# Mutating an antibody Fv against a DUF721 domain-containing protein

Our target was a DUF721 domain-containing protein from Flavobacteriales: MSKRNSNEEKIDEVWLKLIKSYGLARNYEEYQISQAYHKLMGKAITKYTEDLYYKEHRLYVRLTNAVIREELSMGKTKFIEMINKELGEELVLDVVFS

Our starting Fv, with heavy (H:) and light (L:) chains each numbered sequentially, was: VH: EVQLVESGGGLIQPGGSLRLSCVVSGFTISDYYMSWIRQAPGKGLEWVSVITFISIIEYADSVKGRFTISRDSSQNTLYLQMNSLRAEDTAVYYCARYMGSDVAWGQGTLVTVSS VL: DIQMTQSPSPLSASVGDRVTITCQASQDVSNFFNWYQQKPGKAPKLLIHDVSKLEAGVPSRFSGSGSGTDFTFTISSLQPEDIATYYCQQDYGTPSTFGGGTKVEIK

Predicted complex (target, then binder):
């Protein structure tokens, strides 16, 4: 369990979710996905991650190293499986490592 | 069932070399981060090295240039080649795998570096 | 390297006592912060990950809190089976580092 479970949410967190829902739901999903990415990949890989961008169920990952980019691209199916497992729901349907 | 079994520890003189092995079962070694962590007798835990699932390798400063981490996916085995051993390398060496919040440890193998 | 300063060490308490262990990181480690339990002759066991999230099967008397650089581990009512050494760990930076450990003993 990587986050507070929903039964223990504070008022501030509920208020934050409400703000996110007014057309900012995409920003909250991006935040969740960014946190999951960093936890899943660890510092050894995230130190090469320049940018993350999420739109329409696709995660875009910009990397500063071409070898790492190619290695991650070859394993994208496994990456999608693992990040969605960390998220607890199927938010990421495709990933692009650039 | 996930298992990690370390071997190759023993008594060695300063300046000597040893290779540790960690045979894993219940998972594919190349899908995870694999690490070595050590614990000197009566002391705390010290991270030694990691190899990521895309073969990025990192070492603690205390072992850089002397230790080499590697893996053989066909044998589901992690290795630690330890050269130029010093008395301060004396420890139980643990093999661990992790990915996100998914963590498992072996039971360790003792390396003693003494004259 | 990120240094982890753990206190107290050692700690003696009676069965039923609230036990509190603190850990301070030398820089912000976000939520990449864990607690381990180690019994003599055994490998370390992860109890709490991401500051406060209990591993499956870990009793609810264990809890963790904190943020940034200051973290706290609590056993709300110490039991005889909780005799062990407890370690904090950051996994934010490379290398990952551990605190010096807190040996908890029954008085």
């Amino acid at each position: 369990m990587s986050k507070r479970n929903s039964n223990e949410e504070k008022i501030d967190e509920v208020w934050l979710k409400l703000i996110k829902s007014y057309g900012l739901a995409r920003n909250y999903e991006e935040y969740q996905i960014s946190q999951a990415y960093h936890k899943l990949m660890g510092k050894a890989i995230t130190k090469y991650t320049e940018d993350l961008y999420y739109k329409e169920h696709r995660l875009y990952v910009r990397l500063t190293n071409a070898v790492i980019r190619e290695e991650l691209s070859m394993g994208k199916t496994k990456f999608i499986e693992m990040i969605n497992k960390e998220l607890g729901e199927e938010l990421v349907l495709d990933v692009v490592f650039s | 069932e996930v298992q990690l079994v370390e071997s190759g520890g023993g008594l060695i003189q300063p300046g000597g070399s040893l290779r540790l092995s960690c045979v894993v079962s219940g998972f594919t070694i190349s899908d995870y981060y694999m690490s070595w962590i050590r614990q000197a007798p009566g002391k705390g835990l010290e991270w030694v090295s990691v190899i990521t699932f895309i073969s990025i390798i990192e070492y603690a400063d205390s072992v850089k240039g002397r230790f080499t981490i590697s893996r053989d996916s066909s044998q589901n085995t992690l290795y630690l080649q330890m050269n130029s051993l010093r008395a301060e390398d004396t420890a139980v060496y643990y093999c661990a795998r992790y990915m996100g919040s998914d963590v498992a440890w072996g039971q360790g193998t003792l390396v003693t570096v003494s004259s | 390297d990120i240094q982890m300063t753990q206190s107290p060490s050692p700690l003696s308490a009676s069965v039923g006592d609230r036990v509190t262990i603190t850990c301070q990181a030398s820089q912000d480690v976000s939520n990449f912060f864990n607690w381990y339990q180690q019994k003599p002759g055994k490998a370390p066991k992860l109890l709490i990950h991401d500051v406060s999230k209990l591993e499956a099967g870990v009793p609810s008397r264990f809890s963790g809190s904190g943020s940034g650089t200051d973290f706290t581990f609590t056993i709300s009512s110490l039991q005889p089976e909780d005799i062990a050494t407890y370690y904090c760990q950051q996994d934010y930076g490379t290398p990952s580092t551990f605190g010096g450990g807190t040996k908890v003993e029954i008085k």

Nobody made or tested these binders; every structure and outcome here was computed.

## F to L at position L:32, K to D at position L:53

This double mutant was predicted to engage the target less strongly than the incumbent, our starting design. L:F32, in CDR-L1, had rested against target H38 and K39, while L:K53 had no lasting contact. The mutant could not be placed reliably. Losing the flat ring may have hurt, but the charge reversal came with it.

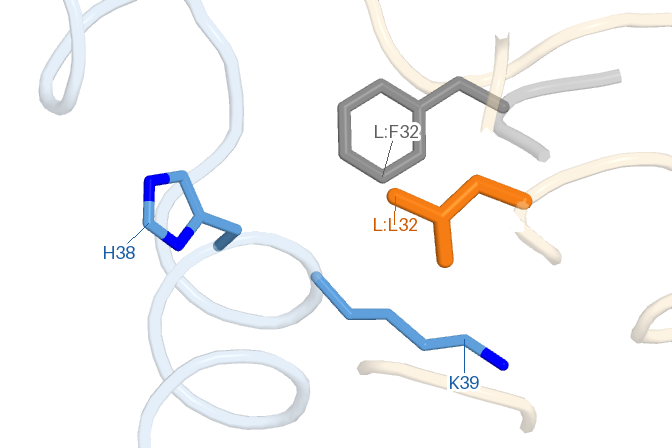
F to L at position L:32 beside target H38 and K39, with the old side chain gray, the new one orange and target residues blue. Throughout, dashed lines are the polar contacts of just the one model drawn; a bond that most other predictions lack is treated as absent in the text.

## Y to L at position H:33

We checked this one in silico, and it looked like a downgrade. H:Y33, in CDR-H1, had leaned on target M41 and hydrogen-bonded to its backbone. Leucine's side chain cannot make that bond, which may be why no dependable pose emerged.

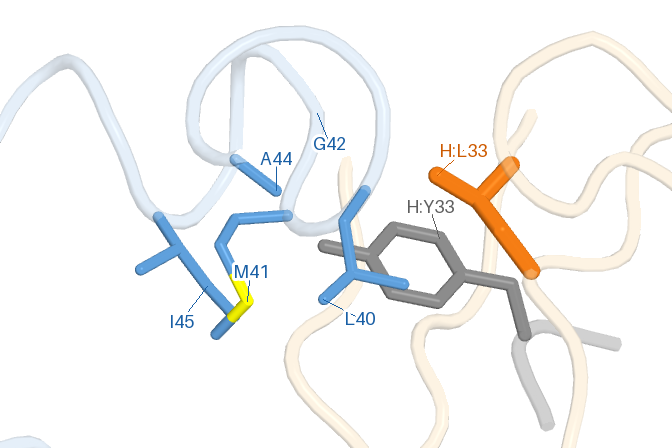
Y to L at position H:33, near target L40, M41 and I45.

## D to Q at position L:50, Y to A at position L:92

For this pair, the computed call was strongly unfavorable. L:D50 had formed a salt bridge with target K39, despite the like charge of target E86 nearby, and L:Y92 had grazed target K43. I suspect the lost bridge, but with paired mutations and an uncertain pose, that remained a guess.

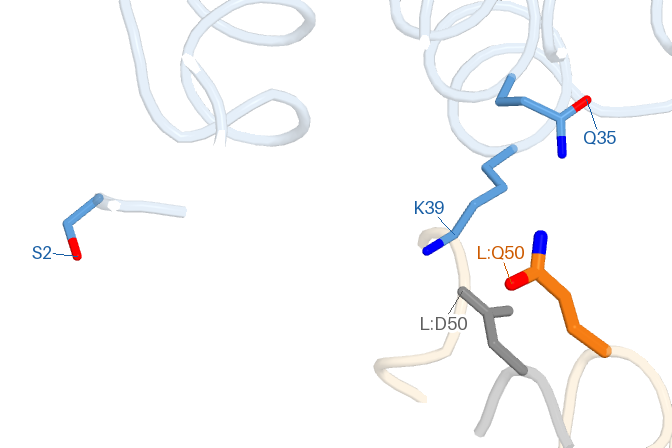
D to Q at position L:50, near target Q35 and K39.

## F to Y at position H:53, G to R at position L:93

If I had to sum up this prediction in a word, it'd be worse. H:F53, in CDR-H2, had sat against target M41 and L72, and L:G93 had brushed target K43. A hydroxyl among greasy residues or an arginine beside a lysine could each be costly; without a trustworthy pose, we couldn't tell.

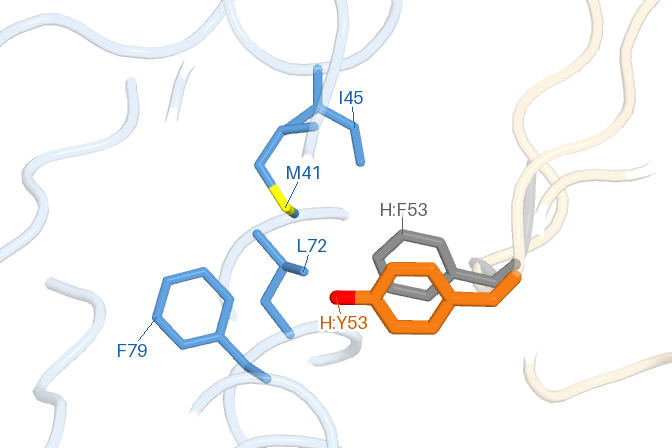
F to Y at position H:53, near target M41, I45 and L72.

## D to F at position L:91

This mutant was predicted to engage the target more strongly than the incumbent, and replaced it. L:D91, in CDR-L3, had no stable partner. Phenylalanine settled against target K39, and L:N31 gained a hydrogen bond to that same lysine. Remember that lysine has a long hydrocarbon stem, which probably suited the ring.

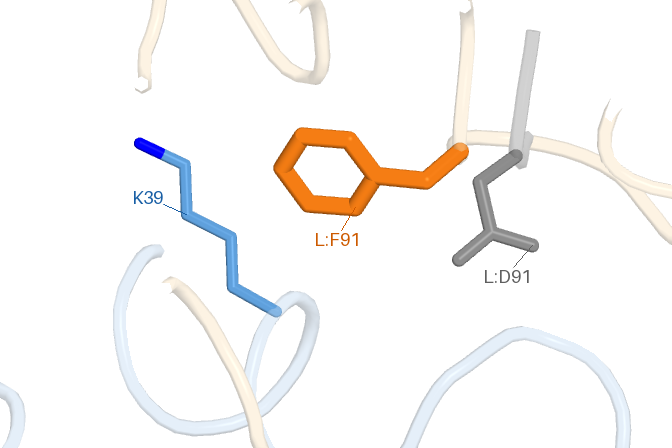
D to F at position L:91, beside target K39.

## F to I at position H:53, Y to H at position H:98

In silico, these looked like an upgrade, so we carried both forward. H:F53 had been touching target M41, I45 and L72, whereas isoleucine only skimmed M41. Neither residue at H:98 made steady contact. H:Y32 did pick up target M82, but the contacts hardly explained the gain, and neither mutation could claim it alone.

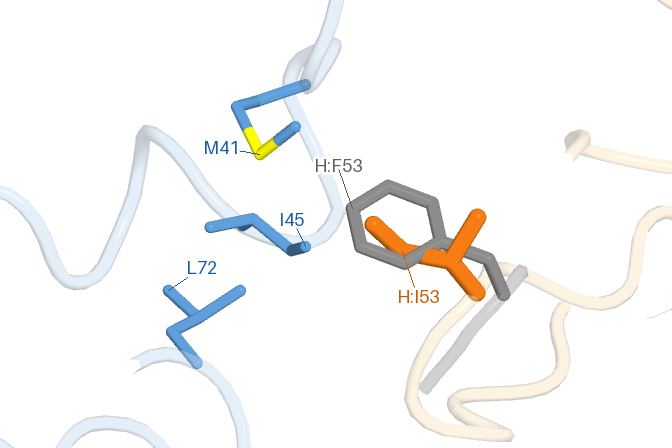
F to I at position H:53, near target M41, I45 and L72.

## T to I at position H:52, I to M at position H:56

The predicted effect of these CDR-H2 mutations was unfavorable. H:T52 had just reached target A44; isoleucine packed against A44 and I45. At H:56, methionine kept target I68 and added Y48. Meanwhile target I45 gained H:I53 as a partner and lost H:I54. Perhaps the loop had shifted, but added contact evidently didn't guarantee a better fit.

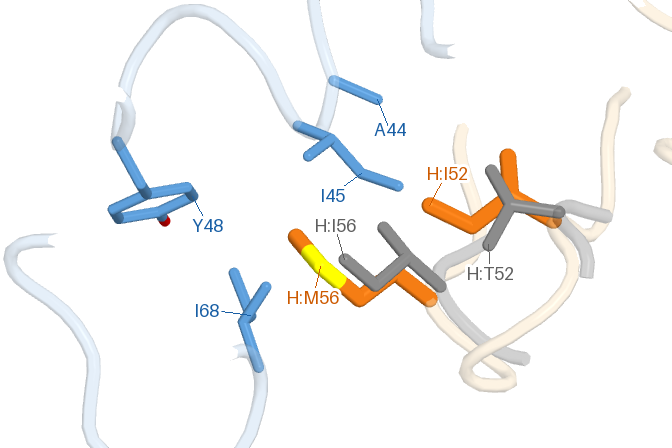
T to I at position H:52 and I to M at position H:56, near target A44, I45, Y48 and I68.

## Y to R at position H:32, S to H at position L:30

My summary of this prediction would be much worse. H:Y32 had lain against target M82, and L:S30 had only a glancing contact with target Q35. No reliable pose was found. Arginine might be unwelcome near the target's lysines, though we never separated the mutations.

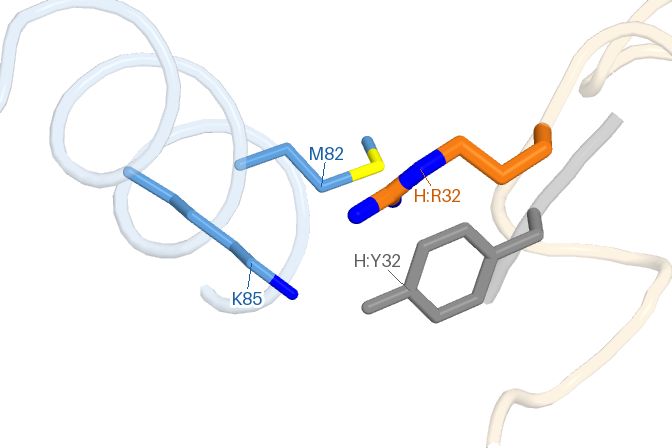
Y to R at position H:32, near target M82 and K85.

## M to Y at position H:99, S to N at position L:30

This mutant was modelled as binding more strongly, and became the incumbent. In CDR-H3, tyrosine kept methionine's contacts with target L40 and M82 and added M41. L:N30 turned serine's faint touch on target Q35 into a hydrogen bond, something two amides do readily. Either could have helped.

CDR-H1 changed partners too. H:Y32 left target M82 to pack against and hydrogen-bond with target K78, H:D31 lost its salt bridge to K78, and H:Y33 gained a bond to the backbone of target L40.

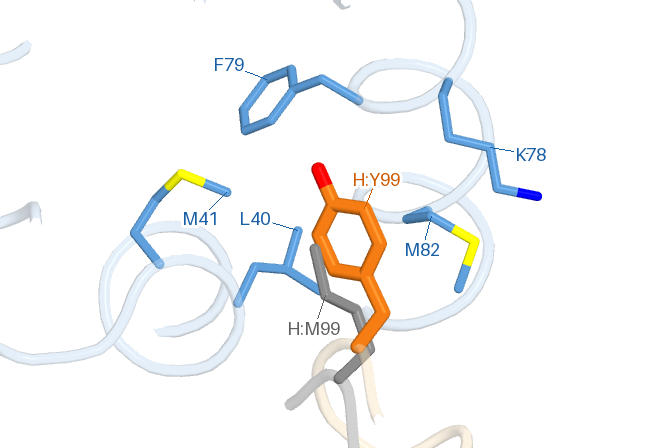
M to Y at position H:99, near target L40, M41 and M82.

## Y to H at position H:33

The computation made this look like an upgrade, and we kept it. Tyrosine had bonded to the backbones of target L40 and M41 and pressed against M41. Histidine retained just the L40 bond, while H:I53 now packed against M41. Together with the earlier leucine result, this suggested that the position favored a ring able to hydrogen-bond, with the smaller one perhaps fitting more easily.

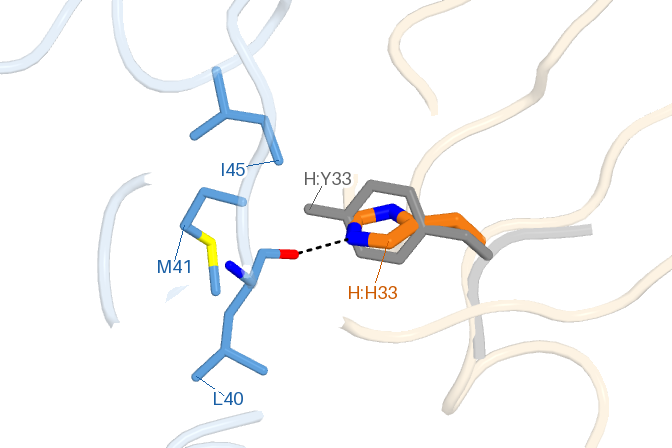
Y to H at position H:33, near target L40 and M41.

## G to F at position H:100

Here the computed verdict was strongly unfavorable. H:G100, in CDR-H3, had lightly touched target K39, L40 and E86. Phenylalanine packed against those, plus A36 and M82, and H:H33 gained a bond to the target's M41 backbone. But H:Y32 let go of target K78, and H:S101 lost its backbone hydrogen bond to target E86. The ring may have wedged the surfaces apart.

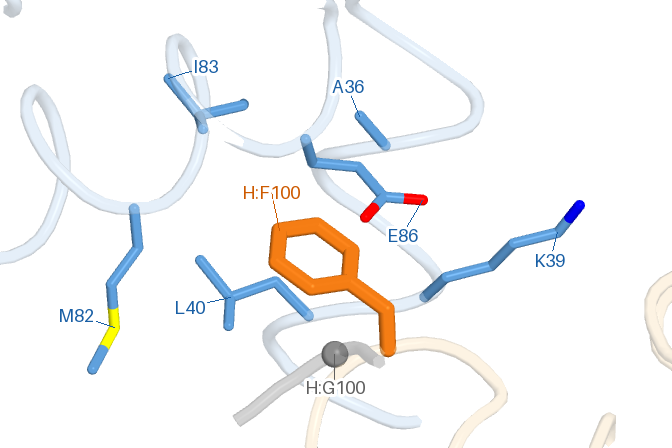
G to F at position H:100, near target K39, L40, M82 and E86.

## I to V at position H:53, G to Q at position H:100

Put briefly, the prediction was far worse. Valine shortened the side chain that had met target M41, and glutamine added bulk beside target K39, L40 and E86. Crowding would fit the phenylalanine result, but the pose was uncertain and valine may have contributed.

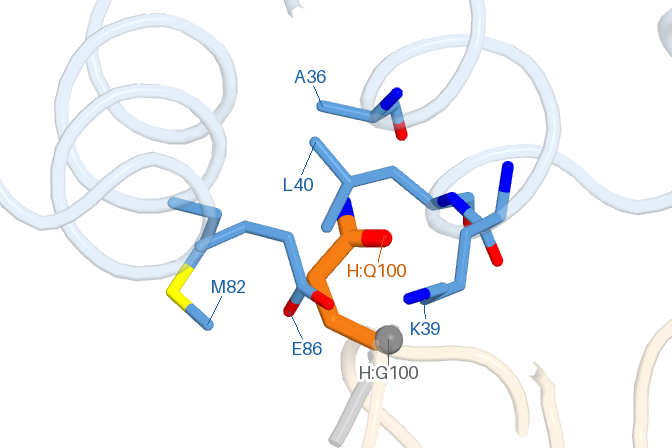
G to Q at position H:100, laid onto the earlier design's pose, near target K39, L40 and E86.

## I to W at position H:56, Y to Q at position L:92

This mutant was expected to engage the target far less strongly than the incumbent. H:I56 now lay against target A44, I45 and Y48; tryptophan kept Y48 and reached I68, but left A44 and I45. Glutamine at L:92 only brushed target K43, where tyrosine had packed. Both mutations gave up nonpolar contact, so either might have been responsible.

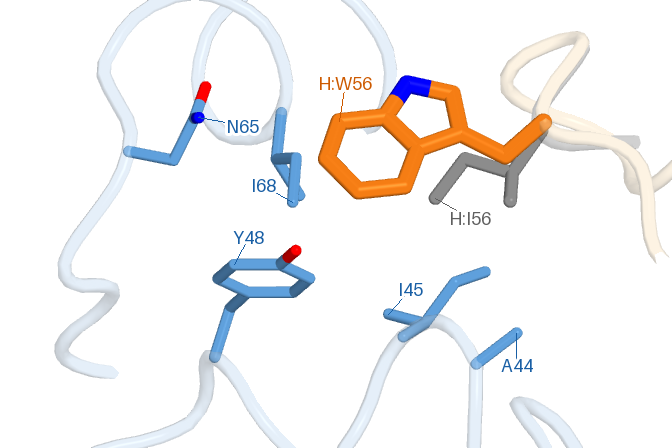
I to W at position H:56, near target A44, I45, Y48 and I68.

## G to I at position H:100

In silico, this looked like a large downgrade. Isoleucine pressed on target K39, L40 and E86, which glycine had only skimmed. Hydrogen bonds from H:S101 to target E86 and from H:Y32 to target K78 disappeared. Again, the loop seemed to need glycine's small size or backbone freedom.

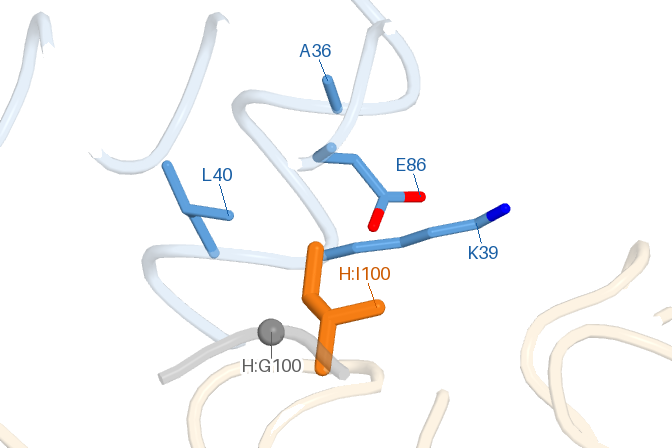
G to I at position H:100, near target K39, L40 and E86.

## I to R at position H:56

The predicted call on this mutation was unfavorable. Arginine packed against target Y48 and hydrogen-bonded to it, but abandoned isoleucine's contacts with target A44 and I45. A new polar bond apparently couldn't repay that hydrophobic loss.

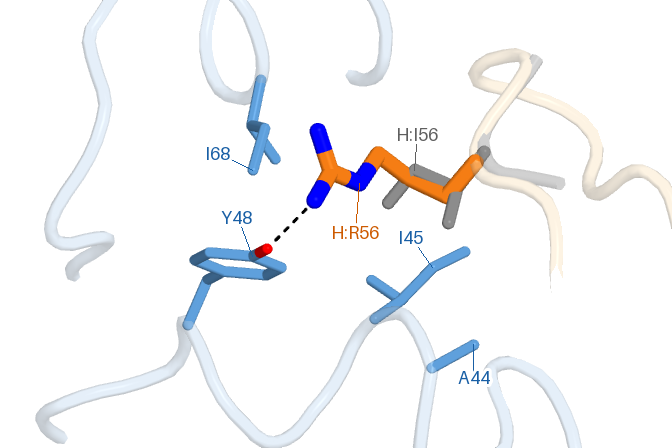
I to R at position H:56, near target A44, I45 and Y48.

## What the target wanted

Our best design carried H:H33, H:I53, H:H98, H:Y99, L:N30 and L:F91. It was predicted to bind far better than the start, with a confidently modelled interface.

Here was its sequence: VH: EVQLVESGGGLIQPGGSLRLSCVVSGFTISDYHMSWIRQAPGKGLEWVSVITIISIIEYADSVKGRFTISRDSSQNTLYLQMNSLRAEDTAVYYCARHYGSDVAWGQGTLVTVSS VL: DIQMTQSPSPLSASVGDRVTITCQASQDVNNFFNWYQQKPGKAPKLLIHDVSKLEAGVPSRFSGSGSGTDFTFTISSLQPEDIATYYCQQFYGTPSTFGGGTKVEIK

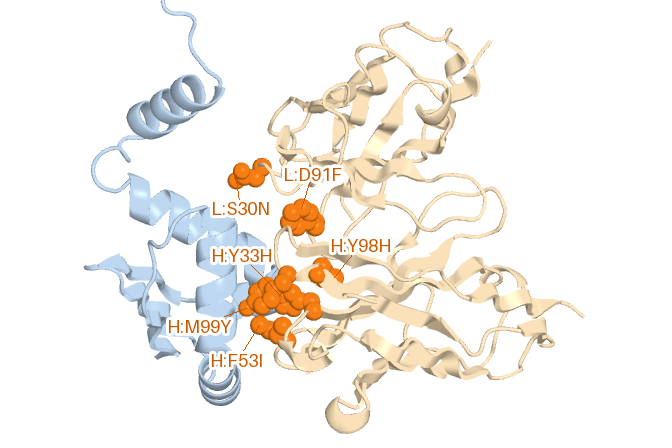
The whole final complex, with the target pale blue, the binder pale orange and side chains that differ from the start as orange spheres.

So what did the predictions favor? Across the target's helices, they favored hydrophobic cover: isoleucines at H:53, H:54 and H:56 over target M41, A44, I45, Y48, I68 and L72, and H:Y99 over target L40 and M82. They liked a hydrogen-bonding ring at H:33, preferably histidine, facing the target's backbone.

The preferred design met the target's lysines with rings and acids: L:F32, L:F91 and L:D50 at K39, L:Y92 at K43, H:Y32 at K78 and H:D102 at K85. Hydrogen bonds joined L:N30 to target Q35 and H:S101 to target E86. Of all these choices, only positions L:91, H:33 and H:56 were probed by single mutations.

The predictions argued against replacing glycine at H:100, against leucine at H:33, and against longer or bulkier residues at H:56, although only arginine was tried there alone. They repeatedly preferred an existing fit to extra contact that disturbed its neighbors.